The surface this binder covers is a helix and the neighbouring strand edge of the ACT-like domain of a plant bHLH transcription factor from Trapa. The binder is a 92-residue miniprotein.

Target sequence: MEVSVETIDKGGFRVRMHSDTDCPGLLVLILEAFEGLGLEVSNARVSCEDSFHLEAVGGEDQKKDGVDAQKVKKTVLQAFKKWSES

Starting binder: GKREKIIPIEDAPPGSPLPPPPEEVDKYMKLPELKGKTLAEAVAIMEKEADKLAKELIEQGEEEVYIVMPYPVKVKGKWKLIIYRRKYEKEN

At the outset, the binder's third strand pairs with the target strand running from S42 to C48, while L39, A40 and V43 of its first helix rest against target L31. All structures and effects on binding here are a model's plausible estimates, and none has been measured. Each variant is built on, and compared with, the best design so far, called the incumbent. Replacements are always in the binder.

Problem. Binder K80, in the third strand, lies against target S42. What does K80V do?

Solution. It is predicted to be beneficial and is carried forward. The valine keeps S42 and adds target V41, while binder Y66 and I83 pick up target E49 and R45, and binder T38 stops packing against target E35. Valine favors strands and probably suits the nonpolar V41 better than lysine does.

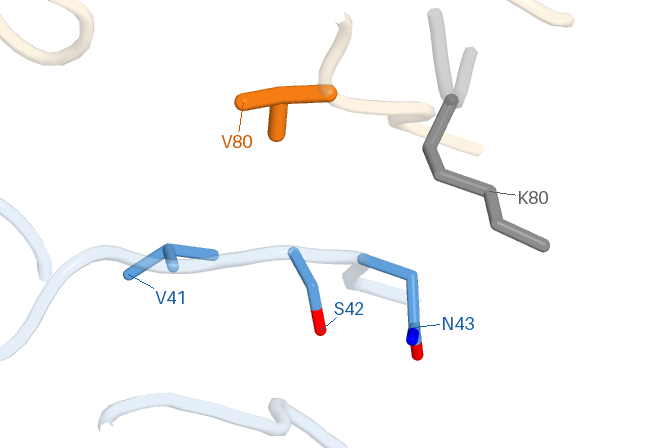
K80V beside target V41, S42 and N43, with the old side chain gray, the new one orange and the target's residues blue. Dashes in these pictures mark polar contacts in a single prediction; the discussion ignores those that don't recur across predictions.

Problem. Further along that strand, Y84 touches target L27. K87 hydrogen-bonds to the backbone of target C48, leans on E49 and forms a salt bridge with D50. How does Y84L+K87R compare?

Solution. It scores below the incumbent. The leucine meets C48 instead of L27, and the arginine retains only the salt bridge. Weaker pairing at the strand's end may be responsible, though either replacement could cause it.

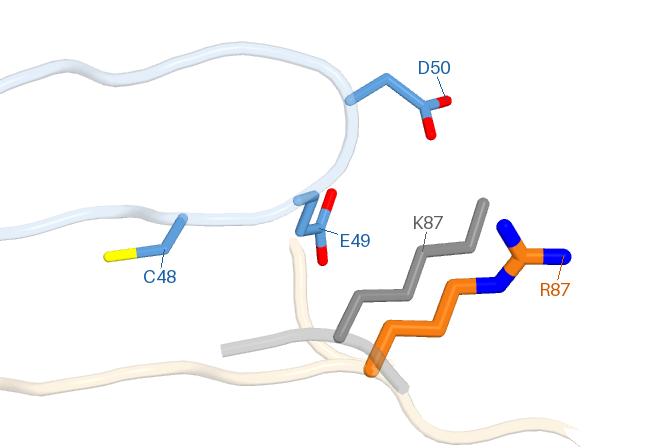
K87R with target C48, E49 and D50.

Problem. Strand residue I82 contacts target A44, while R86 pairs with the charge of target D22 and rests on P24 and C48. What follows from I82L+R86N?

Solution. The pair is predicted to diminish binding, and the model can no longer place the binder reliably. Asparagine lacks arginine's reach and charge, and leucine favors strands less than isoleucine, so both are suspects.

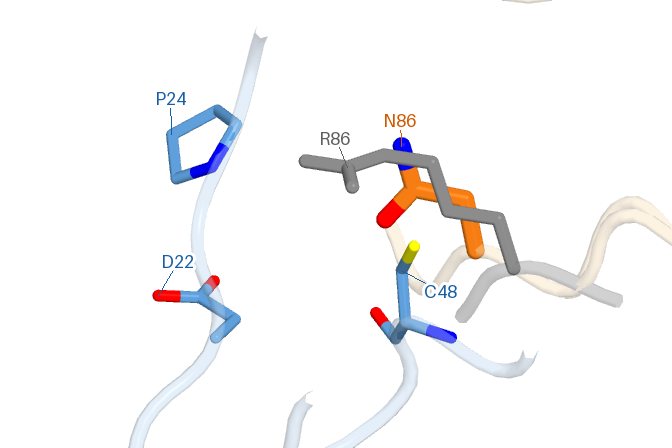
R86N near target D22, P24 and C48.

Problem. The backbone of I83 hydrogen-bonds to target A44 and V46, and its side chain lies along R45. What is the effect of I83P?

Solution. It is predicted to be severely deleterious, leaving no dependable binding arrangement. Proline has no amide hydrogen to donate and fits poorly within a strand, so it probably breaks the pairing at its centre.

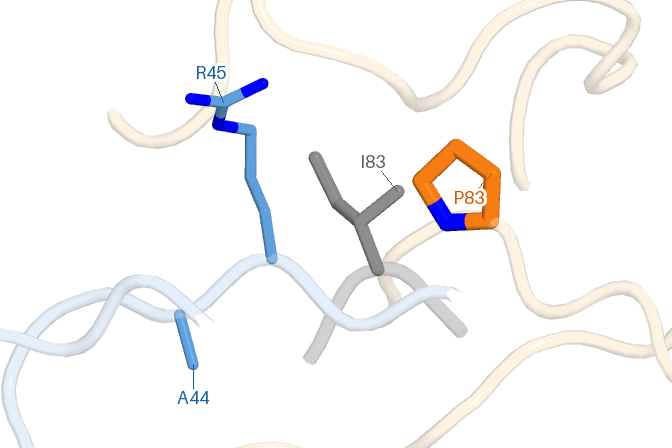
I83P opposite target A44 and R45.

Problem. L81 makes backbone hydrogen bonds to target S42 and A44, continuing the ladder that I83 forms beside target R45. How does L81E+I83E fare?

Solution. It is predicted to boost binding and becomes the incumbent. The backbone bonds survive, E81 touches target N43, and E83 adds a salt bridge to R45. This face of the target strand is polar, so glutamates plausibly suit it, although their separate shares are unknown.

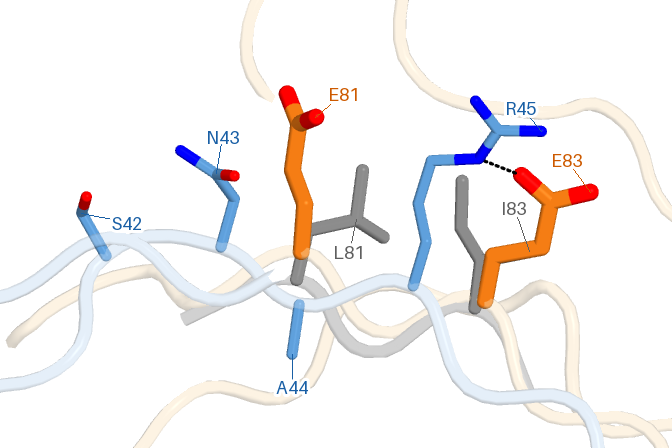
L81E and I83E across from target S42, N43, A44 and R45.

Problem. In the binder's first helix, L39 touches target L31 and V41, and A40 touches L31. What happens with L39E+A40N?

Solution. This is expected to hurt badly, and the binder's placement becomes uncertain. A charge and an amide pressed against a hydrophobic patch would give up water without finding partners, which is the likely cost.

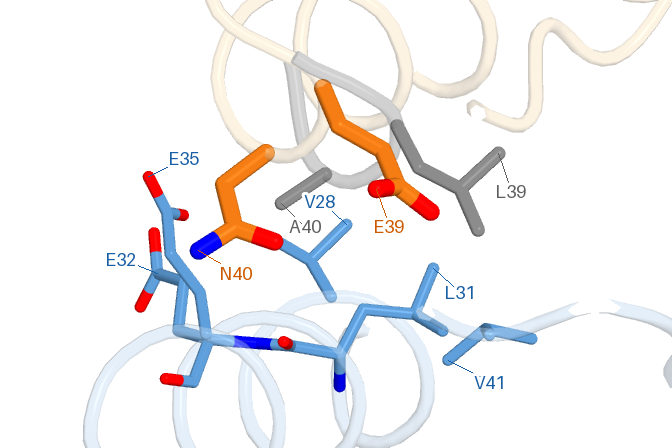
L39E and A40N, overlaid on the earlier design's pose, with target V28, L31, E32, E35 and V41.

Problem. Loop residue D11 has no lasting contact with the target. Does D11L matter?

Solution. It is predicted to be neutral and is not kept. The leucine finds no partner either, so its hydrophobic surface presumably has nothing to contribute.

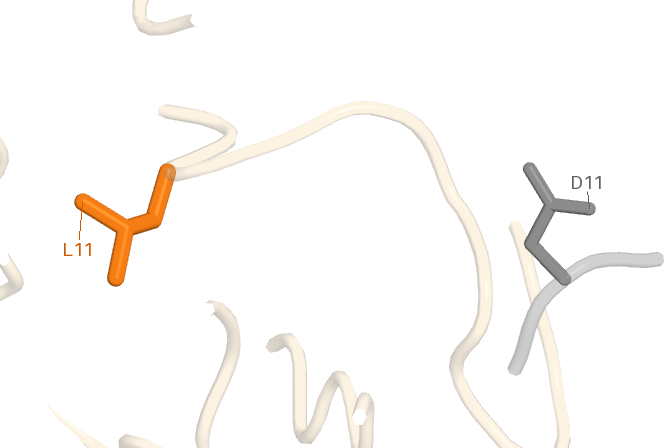
D11L, with the old binder overlaid on the new pose and no target residue close enough to draw.

Problem. R85 bonds through its backbone to target V46 and C48, and E89, in the same strand, sits near the like-charged target D50. What does R85E+E89K do?

Solution. It scores level with the incumbent, which stays. K89 forms a salt bridge with D50, and binder Y84 gains target C48. E85 keeps the backbone bonds but brings a negative charge near target E49. The two electrostatic changes may cancel, or both may be minor.

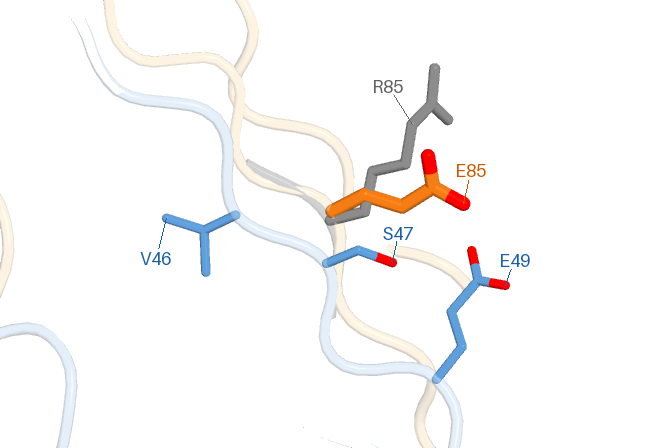
R85E beside target V46, S47 and E49.

Problem. Y71, in the second strand, makes no consistent target contact, and I82 only grazes target A44. What comes of Y71F+I82V?

Solution. The variant scores above the incumbent and replaces it. F71 stays off the target, V82 still just brushes A44, and binder R85 now rests on target S47. These contacts explain little, though subtler packing within the binder might seat the strand better.

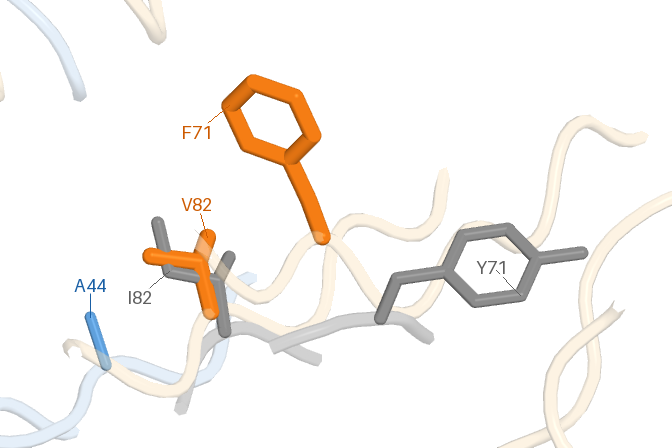
Y71F and I82V with target A44.

Problem. The binder's own A44, in its first helix, touches target V28. R85 lies against target S47 and bonds to the backbone of V46 and C48. How does A44Y+R85Q compare?

Solution. No real change in binding is predicted, and neither replacement is retained. The tyrosine still touches V28, while the glutamine preserves the old contacts and adds a hydrogen bond to target E49. Both positions seem to tolerate these side chains without profiting from them.

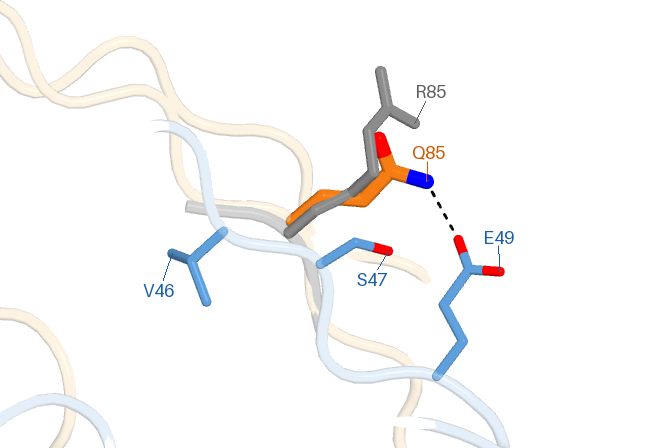
R85Q next to target V46, S47 and E49.

Problem. D11 lies clear of the target, whereas Y84 now touches target L27 and V46. What is the effect of D11W+Y84D?

Solution. It is predicted to be deleterious. W11 makes no stable contact, and D84 keeps V46 but loses L27. Since position 11 tolerated leucine, the likelier cause is a short, charged side chain replacing an aromatic ring on a nonpolar surface.

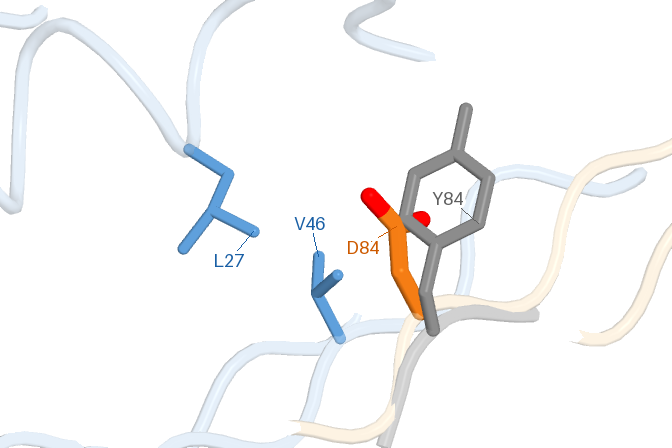
Y84D facing target L27 and V46.

Problem. E81 touches target N43 and R85 touches target S47, and both take part in the backbone pairing. What does E81Y+R85E do?

Solution. It is expected to hurt. The pairing holds, but both side-chain contacts disappear and E85 approaches the like-charged target E49. Repulsion may contribute, now without K89 to offset it, but the tyrosine could equally be responsible.

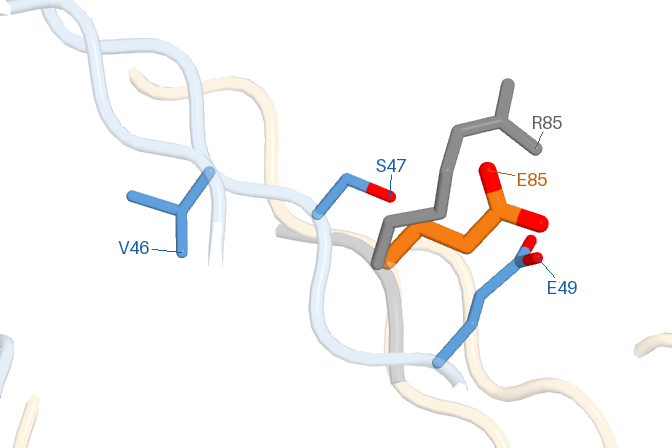
R85E alongside target V46, S47 and E49.

Problem. R85 rests on target S47, and its neighbour R86 forms a salt bridge with target D22 while touching P24 and C48. How does R85E+R86L fare?

Solution. It scores far below the incumbent. E85 keeps its contacts but again sits near target E49, and L86 holds only C48, giving up D22 and P24. The other R85E variants fared less badly, which points to the loss of R86 without proving it.

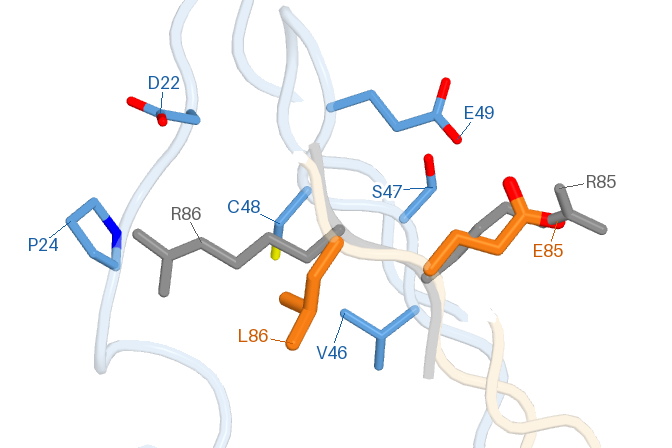
R85E and R86L with target D22, P24, V46, S47, C48 and E49.

Problem. K2, in the first strand, and V68, in the second, have no persistent target contacts. What follows from K2R+V68E?

Solution. The pair is expected to help and is carried forward. Neither new residue engages the target, but binder R3 gains a salt bridge to target E49. The benefit is presumably indirect, perhaps through repositioning of R3.

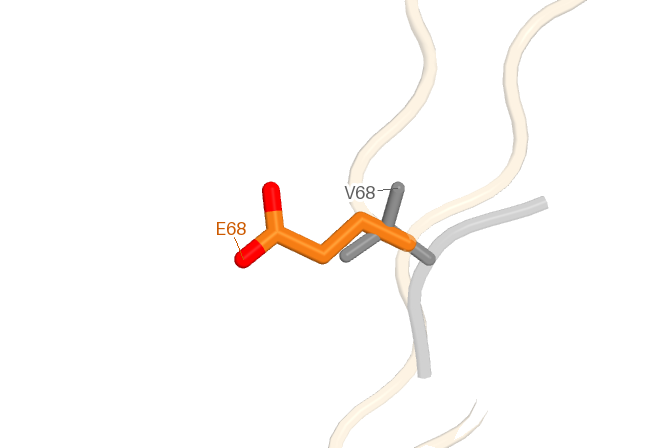
V68E, with no target residue near enough to be shown.

Problem. P8 and D26 occupy binder loops and do not regularly touch the target. What happens with P8R+D26V?

Solution. It is predicted to diminish binding sharply, though both positions stay off the target. Binder R3 loses its salt bridge to target E49, and R85 leaves S47. Meanwhile, binder T38 and Y84 regain target E35 and L27, and E83 renews a lapsed salt bridge to R45. This exchange hardly explains so large a drop, and the original residues may instead support the binder's fold.

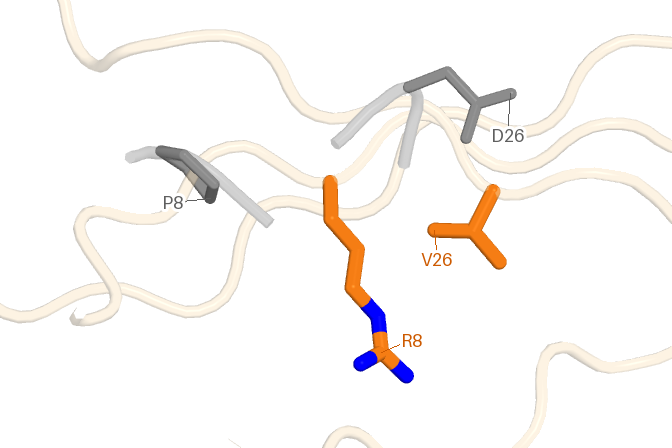
P8R and D26V, with the old binder overlaid on the new pose and no target residue in drawing range.

Problem. Loop residue E23 and second-strand residue E64 both lack stable target contacts. What does E23D+E64I do?

Solution. It is predicted to be neutral and is set aside. Neither new side chain meets the target. Binder Y84 and K87 gain packing against target L27 and D50, while R86 loses its salt bridge to D22, so that bridge alone may not be decisive.

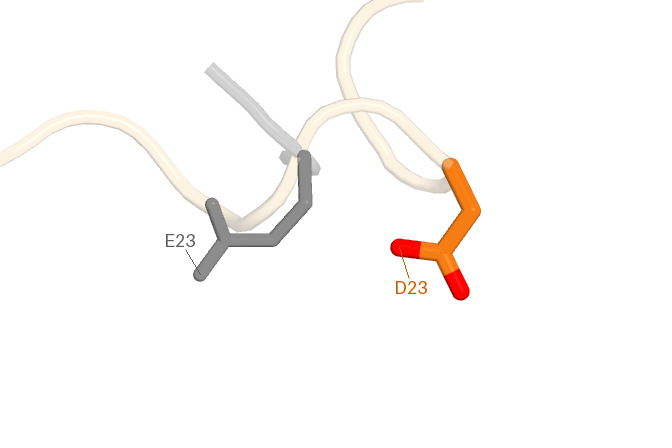
E23D, with the old binder superposed on the new pose and no target residue nearby to draw.

Problem. K78, in the third strand, forms a salt bridge with target E40, and Y84 touches target V46. How does K78E+Y84F compare?

Solution. It is predicted to be strongly deleterious. F84 keeps V46 and binder E83 regains its bridge to target R45, but E78 loses hold of the target. Reversing the charge opposite E40 is the more obvious explanation, although the missing tyrosine hydroxyl may also matter.

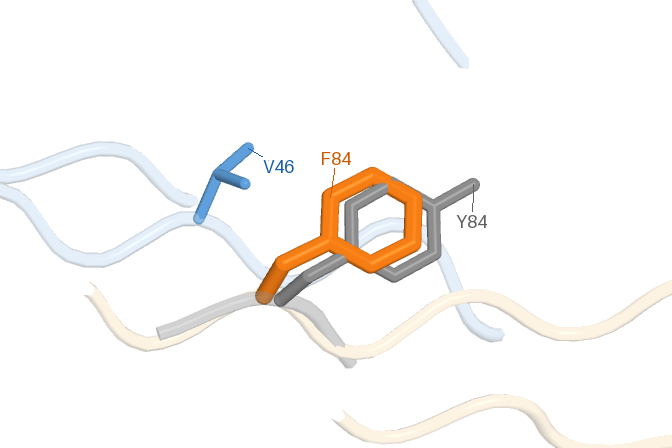
Y84F against target V46.

Problem. E23 remains in its loop without a target partner. What does E23D do alone?

Solution. Predicted binding is essentially unchanged, and the incumbent stands. The aspartate keeps the charge and makes no contact, which suggests that E64I was also close to neutral in the earlier pair.

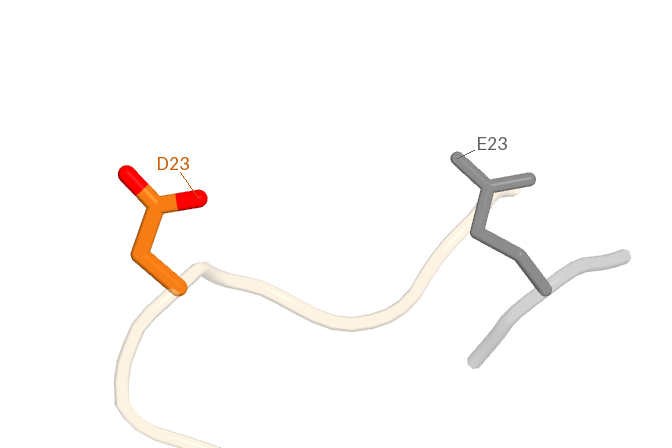
E23D, with the old binder laid over the new pose and no target residue close enough to appear.

Problem. Helix residue L39 nestles against target L31 and V41, and strand residue V82 skims target A44. What is the effect of L39M+V82A?

Solution. It scores far below the incumbent, and the binder shifts on the target. M39 keeps both partners and adds a hydrogen bond involving the backbone to target E35, while A82 settles onto A44. Binder L18 reaches target R45, and F71 reaches A44 and V46. However, the salt bridges from R3 to target E49 and from K78 to target E40 vanish, as does the contact of V80 with target V41. Reshaping the hydrophobic centre probably pulls the edges out of position.

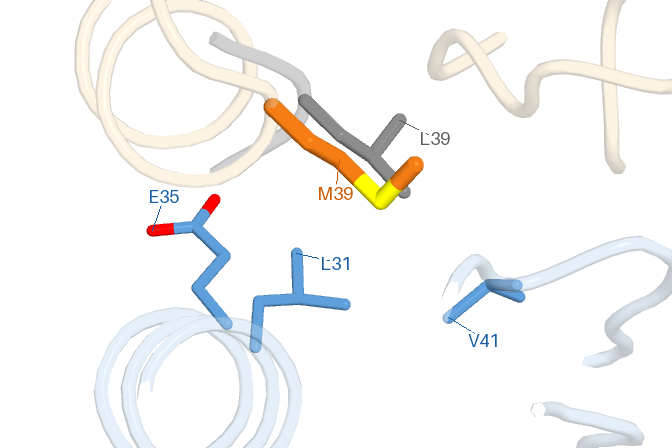
L39M with target L31, E35 and V41.

The best design overall is the incumbent established by K2R+V68E, which also carries Y71F, K80V, L81E, I82V and I83E. It scores far above the starting binder, and its interface is predicted with confidence.

Final binder: GRREKIIPIEDAPPGSPLPPPPEEVDKYMKLPELKGKTLAEAVAIMEKEADKLAKELIEQGEEEVYIEMPFPVKVKGKWVEVEYRRKYEKEN

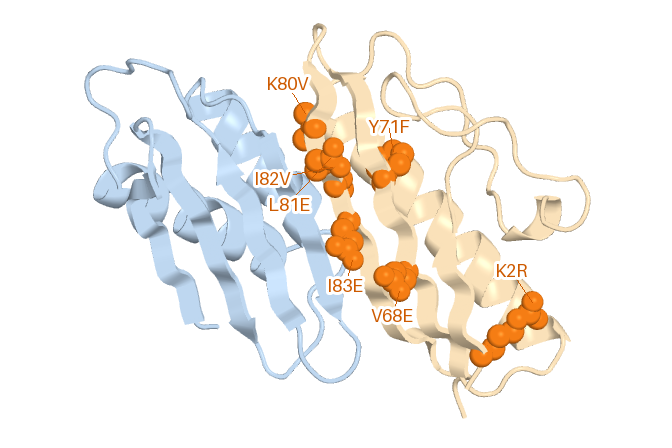
The final complex, with the target pale blue, the binder pale orange and side chains that differ from the start as orange spheres.

The predictions favor, first, an unbroken strand pairing from binder positions 81, 83, 85 and 87 to target S42, A44, V46 and C48, with no proline interrupting it. Glutamates at 81 and 83 suit the polar face bearing target N43 and R45, although the salt bridge to R45 comes and goes. Position 85 accepts arginine or glutamine, while no variant with glutamate there comes out ahead.

They also favor nonpolar cover for target L27, L31, V41 and V46, supplied by binder L39, V43, V80 and Y84, with a beta-branched residue at 82. Every variant that replaces Y84 or puts a polar residue at 39 and 40 scores lower, though each involves paired replacements.

Around the rim, the predictions favor positive side chains facing the target's acids: binder K78 at E40, R86 at D22 and P24, and R3 and K87 at E49. They argue against reversing the charge at 78, shortening R86, or assuming that residues away from the interface, such as P8 and D26, can be changed freely.